Client: The target is an acetyltransferase from Actinomycetes: MAEKSWQLRQDDRLVGTLTLEEIDMFWSDCRFEPAPAWDDLRPLFAASRDAWVRGDEEAALAADEAIHAEGLILVPDEGGDPITDFLIRINGETARFRH

The starting nanobody, numbered sequentially along its chain, is: QVQLVETGGGLVQPGGSLRLSCTASGFTIYSYEMRWVRQAPGKGLEWLSGIAPSGFLTTYADSVKGRFTISRDNAKNTLYLQMNSLQPDDTAVYFCAARSFAAWYLYGDGGPGLYWGQGTQVTVSS

Modelled complex:
């Protein structure tokens, strides 16, 4: 059975590829393979992770809102409509999203 | 002591509506992903809906989409489920559940499980 995967894109740039490894209720838990454009977004995702880990709830939610405002889309590799209204979390070589 | 308490269940006629509440104590739901789950008599658990900490993304199972609405009021530390167009097949015990949104970063997939309420009975009958 073919692996399910998506391209994470910003505008016309590839940020990275998500490959499905597990479904946890509503979350698609994925392996994340970054592309060069990821370097521009990495500090924002790091800020989100760091705020959540240290328990700074206000900063954590603000960082997640800033990520949501970046206009990211998930384009399914097997075809179909892009996903545009989702939550995504990226930590190193792992990611998860829900829509 | 962490606790989730569901209220608002009861007996309702088919086509009717109910609003369930889930109030947390011992923690604030502000940074938690909140979920509604039900268990019909003799059946397994069926997840129904989830809502992110910010509240801007909600997700529903196909069986309830369009009929049920999840919401949260962080100031009241309370999660809600508005249930419309209820049918006999909606008869079940309804549970709320919570998991820290930080848990995935800290523990990955192997972190602490969900906090669960004790449930509230919803019966849809003529």
């Amino acid at each position: 059975m073919a692996e399910k995967s998506w391209q994470l894109r910003q505008d016309d740039r590839l940020v990275g590829t998500l490959t499905l490894e597990e479904i946890d209720m509503f979350w698609s838990d994925c392996r994340f393979e970054p592309a060069p454009a990821w370097d521009d977004l990495r500090p924002l995702f790091a800020a989100s992770r760091d705020a959540w880990v240290r328990g700074d709830e206000e900063a954590a939610l603000a960082a997640d809102e800033a990520i949501h405002a970046e206009g990211l889309i998930l384009v399914p590799d097997e075809g179909g409509d892009p996903i545009t209204d989702f939550l995504i979390r990226i930590n190193g070589e792992t990611a998860r999203f829900r829509h | 002591q962490v606790q989730l308490v569901e209220t608002g269940g009861g007996l309702v006629q088919p086509g009717g509506s109910l609003r369930l509440s889930c109030t947390a104590s011992g923690f604030t739901i502000y940074s938690y992903e909140m979920r509604w789950v039900r268990q019909a008599p003799g059946k397994g658990l069926e997840w129904l809906s989830g809502i992110a900490p910010s509240g801007f993304l909600t997700t529903y199972a196909d069986s309830v989409k369009g009929r049920f609405t999840i919401s949260r009021d962080n100031a009241k530390n309370t999660l809600y489920l508005q249930m419309n167009s209820l049918q006999p097949d909606d008869t079940a015990v309804y549970f709320c559940a919570a998991r820290s949104f930080a848990a995935w970063y800290l523990y990955g997939d192997g972190g602490p499980g969900l906090y669960w309420g004790q449930g509230t009975q919803v019966t849809v009958s003529s």

Consultant: All structures and outcomes here come from comparing computed models of the complex, not from measurements.

Client: How does G50R+R99V fare?

Consultant: It ranks worse than the start. Binder Gly50 makes a backbone hydrogen bond to target Arg98, while binder Arg99 only grazes target Asp24. The variant cannot be placed reliably, so its contacts offer no explanation, and neither replacement can be blamed alone.

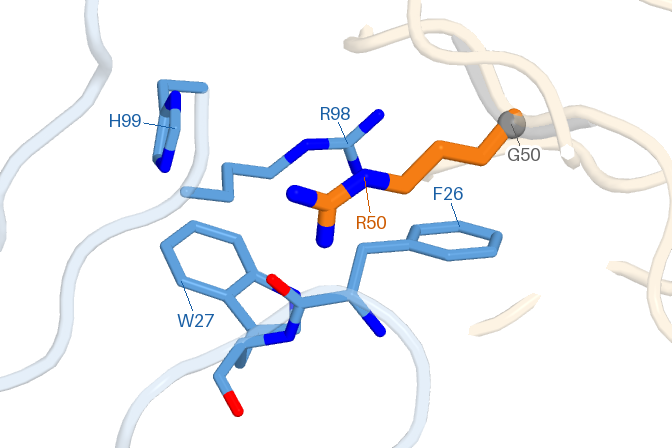
G50R is overlaid on the earlier pose near target Phe26, Trp27 and Arg98, with the old residue gray, the new one orange and the target blue. The close-ups each come from a single predicted structure, whose polar contacts are dashed; the text counts only contacts that most of the models share.

Client: What about D109R, in CDR3?

Consultant: It ranks better and becomes the current lead. Binder Asp109 sits close to target Glu22 and Asp29, all negatively charged. Arginine instead forms a salt bridge with Glu22 and lies against target Asp24, probably turning repulsion into attraction.

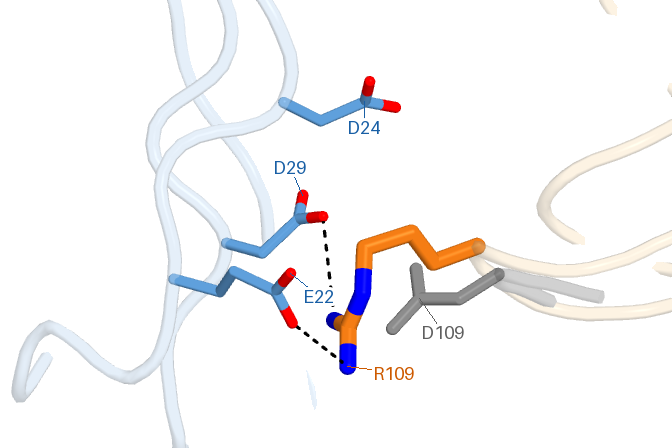
D109R is shown with target Glu22, Asp24 and Asp29.

Client: And L57R, in CDR2?

Consultant: The calculation strongly disfavors it. Binder Leu57 rests against target Leu87 and Arg98. Arginine hydrogen-bonds to the backbone of target His99, but gives up that packing and brings a positive charge near Arg98, which likely outweighs the new bond.

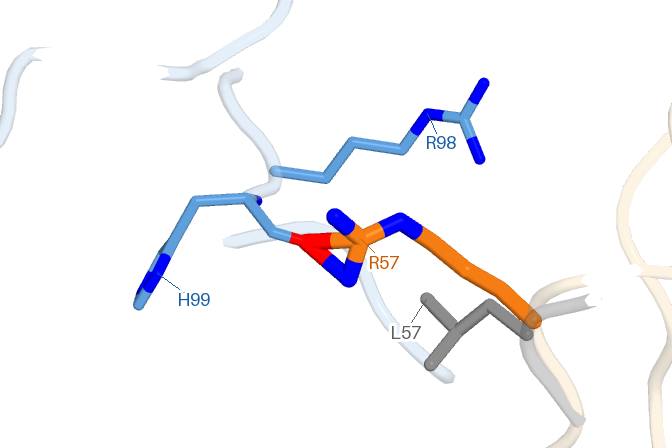
L57R appears near target Arg98 and His99, with the old binder overlaid on the new pose.

Client: What does S31R do in CDR1?

Consultant: It ranks lower than the current lead. Binder Ser31 hydrogen-bonds to target Glu57, whereas arginine merely brushes target Leu61. The salt bridge from binder Glu33 to target Arg98 also disappears. A nearby acid evidently does not guarantee arginine a partner.

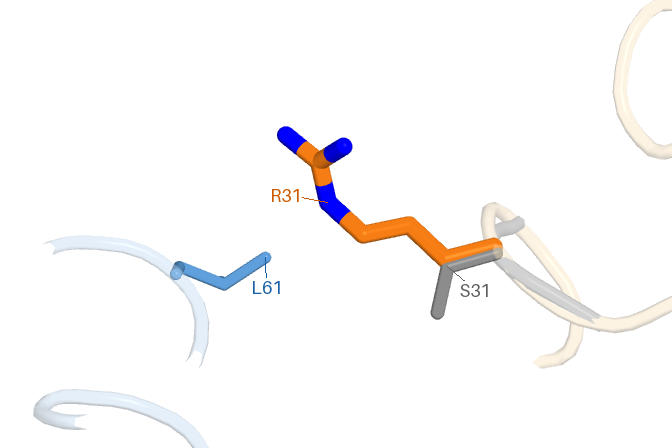
S31R appears near target Leu61, with the old binder overlaid on the new pose.

Client: How about L57F?

Consultant: The ranking is essentially unchanged, so leucine stays. Phenylalanine keeps contact with target Leu87 and trades target Arg98 for Phe86, apparently an even exchange of packing.

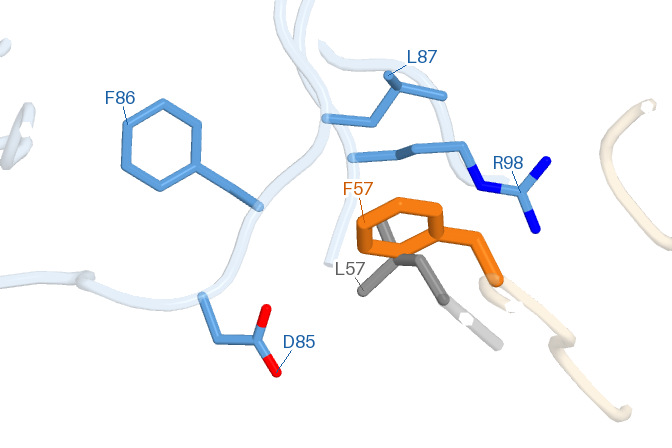
L57F is shown with target Asp85, Phe86, Leu87 and Arg98.

Client: And T59N, also in CDR2?

Consultant: It ranks about level and is not kept. Both side chains lie against target Phe26 and hydrogen-bond to the backbone of target His99. Asparagine adds a hydrogen bond to target Arg98, with no evident benefit.

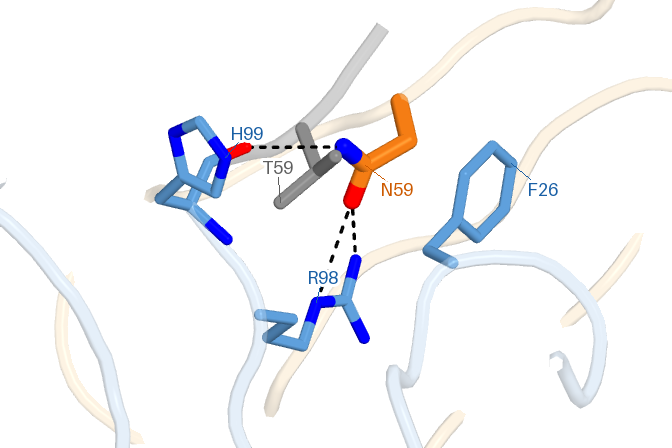
T59N is shown with target Phe26, Arg98 and His99.

Client: What happens with S54Y in that loop?

Consultant: This variant ranks far higher and takes over as the current lead. Binder Ser54 scarcely reaches target Leu61. Tyrosine spans the target's helical residues Trp52, Glu57 and Leu61, and hydrogen-bonds to Glu57. Its ring plausibly fills unused space, outweighing the packing that binder Tyr30 and Ser31 lose against Glu57.

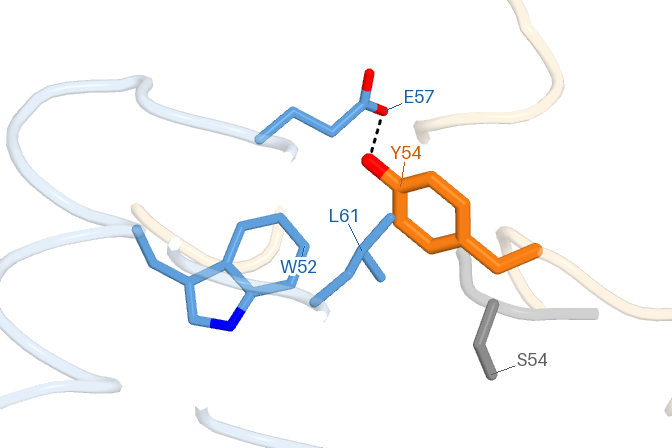
S54Y is shown with target Trp52, Glu57 and Leu61.

Client: And next door, P53A?

Consultant: It is favored by the calculation and carried forward. Binder Pro53 hardly meets target Arg98, while alanine makes a backbone hydrogen bond to it. Removing the proline ring may let the loop settle differently.

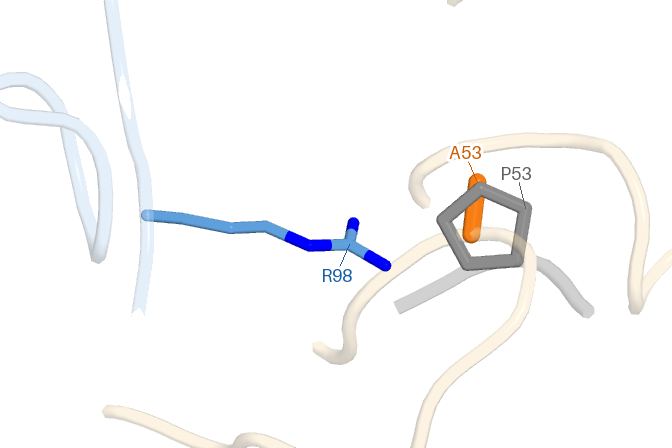
P53A is shown with target Arg98.

Client: How does W104Y, in CDR3, compare?

Consultant: It ranks worse. Binder Trp104 covers a strand surface formed by target Arg89, Asn91, Thr94, Ala95 and Arg96. Tyrosine retains only Arg96 of these, adding contact with target Trp27 and a hydrogen bond to target Asp29. The broader indole seems to suit this surface better.

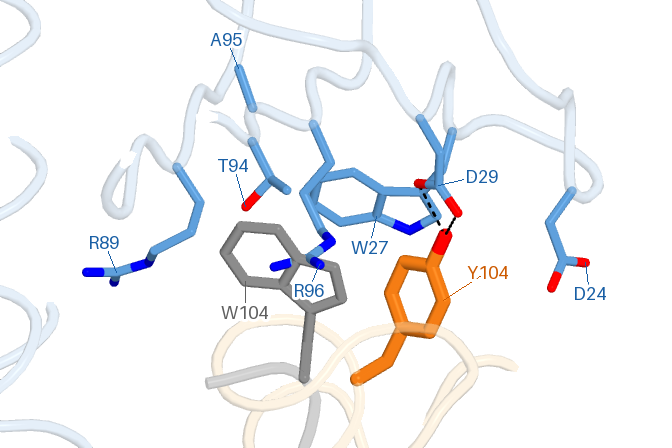
W104Y is shown with target residues including Trp27, Asp29, Arg89 and Arg96.

Client: What about E33M+G50Y?

Consultant: It ranks far lower. In the current lead, binder Glu33 contacts target Phe26 and hydrogen-bonds to target Trp27, while binder Gly50 skims target Met25 and Phe26. The variant has no dependable pose. A lost hydrogen bond or crowding by tyrosine is conceivable, but the two replacements cannot be separated.

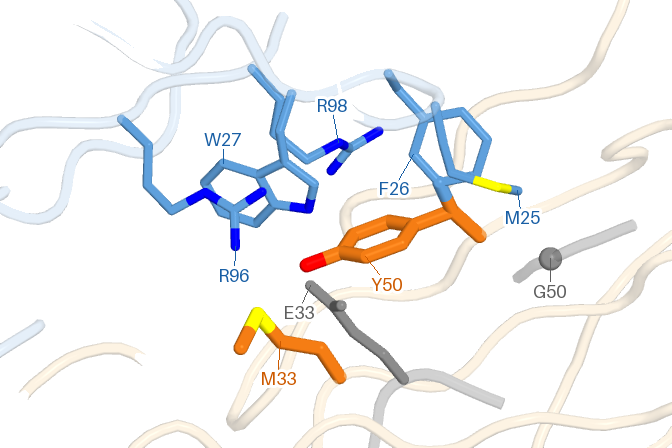
E33M+G50Y is shown with target residues including Met25, Phe26 and Trp27.

Client: And F101K, in CDR3?

Consultant: That is heavily disfavored by the calculation. Binder Phe101 nestles among target Trp27, Trp52, Leu87 and Arg89. Lysine keeps only the packing against Trp52 and puts a positive charge beside Arg89, so repulsion probably compounds the lost contact.

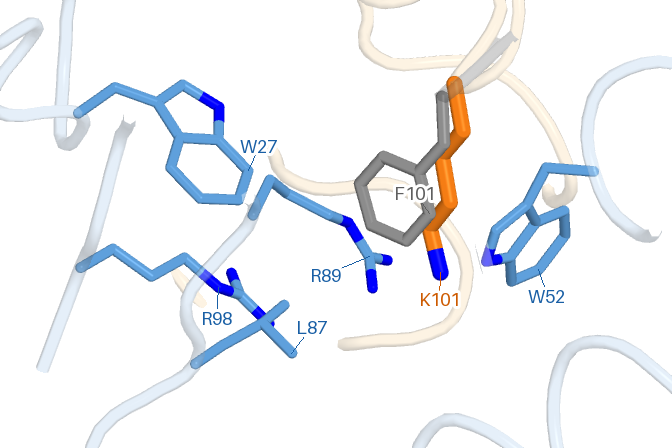
F101K is shown with target residues including Trp27, Trp52, Leu87 and Arg89.

Client: Where does Y105W land?

Consultant: About even with the current lead, which keeps tyrosine. Both rings touch target Arg49, Trp52, Arg89 and Asn91. Tryptophan picks up target Ser48 and Ile90 but loses target Val53 and a backbone hydrogen bond to Asn91. The gains and losses appear to cancel.

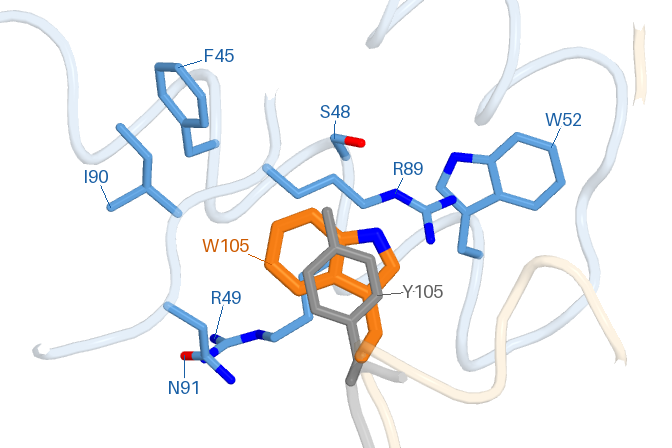
Y105W is shown with target residues including Ser48, Arg49, Trp52 and Asn91.

Client: What does Y54I do?

Consultant: It ranks lower. Isoleucine still meets target Trp52 and Leu61, but loses tyrosine's packing and hydrogen bond with target Glu57. Although binder Ser31 gains a hydrogen bond to Glu57, tyrosine's reach and hydroxyl seem to matter more.

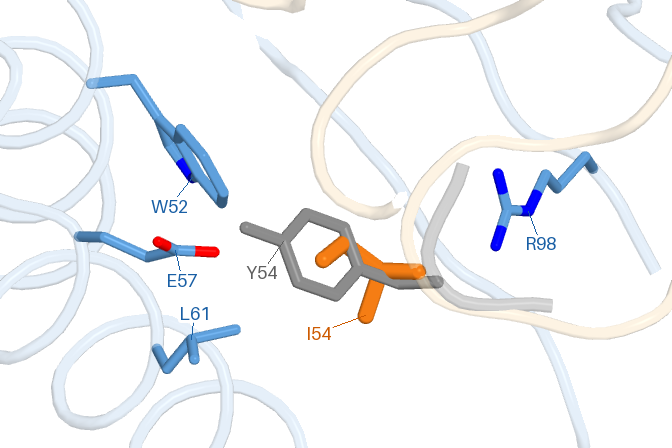
Y54I is shown with target Trp52, Glu57, Leu61 and Arg98.

Client: And L57I?

Consultant: The calculation has no clear preference, so leucine remains. Isoleucine preserves contact with target Phe26 and Arg98 while dropping target His99. Together with the phenylalanine variant, this suggests the position accepts several hydrophobic shapes.

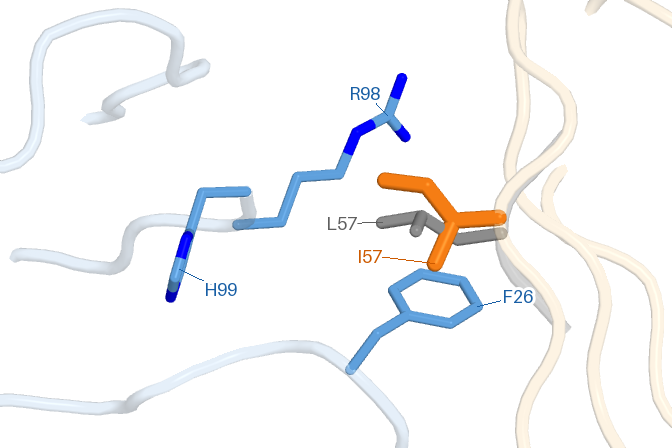
L57I is shown with target Phe26, Arg98 and His99.

Client: How does R35Y+W104D fare?

Consultant: It ranks far worse. Binder Tyr35 keeps arginine's contact with target Met25 and adds target Phe26, but binder Asp104 holds none of tryptophan's contacts, and the nanobody shifts position. Losing the indole is a plausible cause given W104Y, though this pair does not isolate it.

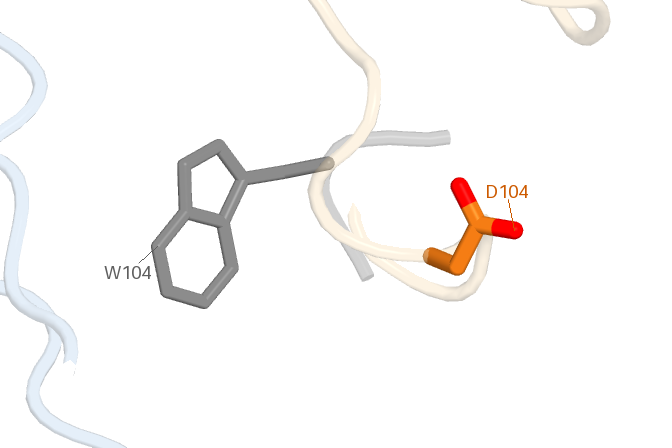
W104D is shown with the old binder overlaid on the new pose and no target residue near enough to draw.

Client: What about L106G?

Consultant: The calculation disfavors it. Binder Leu106 leans on Val53 in a target helix, and glycine makes no lasting contact. The likely cost is that small hydrophobic patch, perhaps along with a looser CDR3.

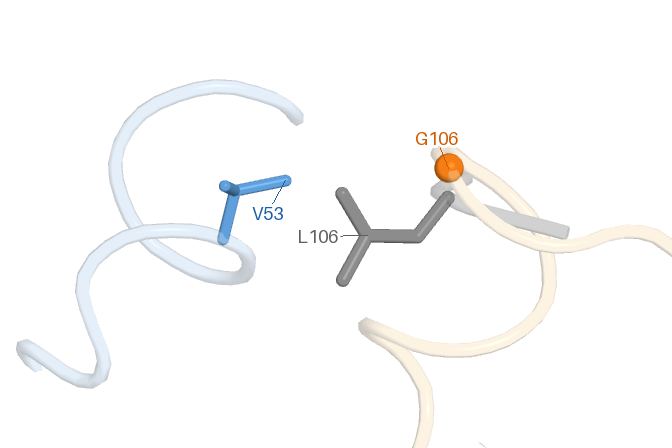
L106G is shown with target Val53.

Client: And F101E+P112A?

Consultant: It ranks higher and becomes the current lead. Binder Glu101 gives up much of phenylalanine's packing, but still touches target Trp52 and forms a salt bridge with target Arg89. Binder position 112 has no stable target contact as proline or alanine. Binder Arg35 gains a salt bridge to target Asp24, though that also appears with F101K. The contrast with lysine suggests that charge matters at 101, but neither replacement can take the credit alone.

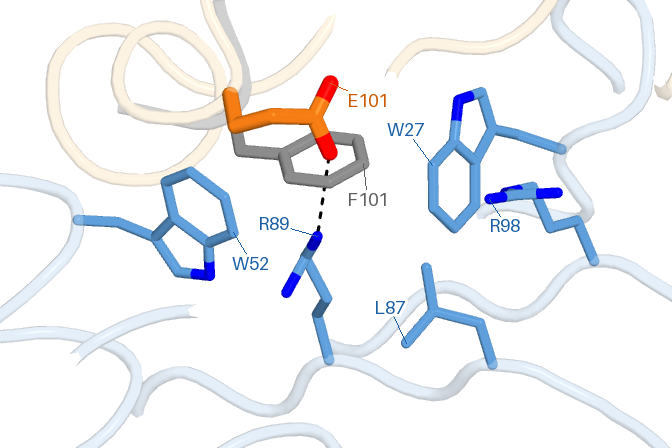
F101E is shown with target residues including Trp27, Trp52, Leu87 and Arg89.

Client: Which design ranks best overall?

Consultant: The one carrying P53A+S54Y+F101E+D109R+P112A, which ranks far better than the start and has a confidently predicted interface. Its sequence is: QVQLVETGGGLVQPGGSLRLSCTASGFTIYSYEMRWVRQAPGKGLEWLSGIAAYGFLTTYADSVKGRFTISRDNAKNTLYLQMNSLQPDDTAVYFCAARSEAAWYLYGRGGAGLYWGQGTQVTVSS

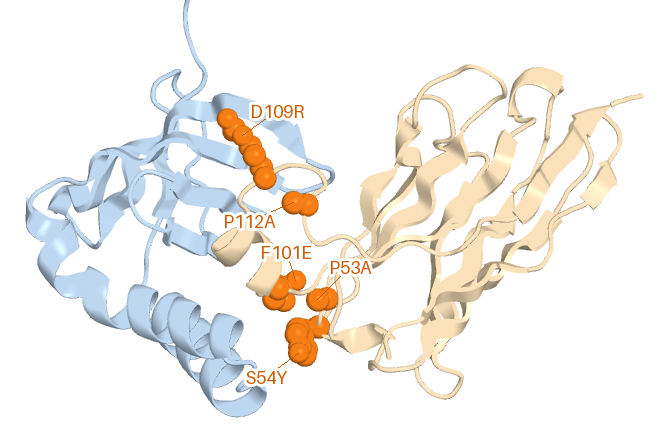
The whole final complex shows the target in pale blue, the binder in pale orange and the side chains that differ from the start as orange spheres.

Client: So what does this target want from a binder?

Consultant: The predictions favor aromatic coverage: binder Tyr54 against target Trp52, Glu57 and Leu61, binder Trp104 across the strands, and tyrosine or tryptophan at binder 105 between helix and strand. They also favor binder Leu106 against target Val53, a hydrophobic side chain at binder 57, and alanine over proline at binder 53, although its backbone hydrogen bond is absent from the final model.

For charge, they favor binder Arg109, which ends up pairing with target Glu21 and Glu22, and binder Glu101 facing target Arg89, seen only alongside P112A. They disfavor arginine at binder 31 or 57, lysine at 101, and the smaller side chains tried at 54, 104 and 106. Both variants with a bulky residue at binder 50 also rank lower, but each carries a second replacement, so that warning is tentative.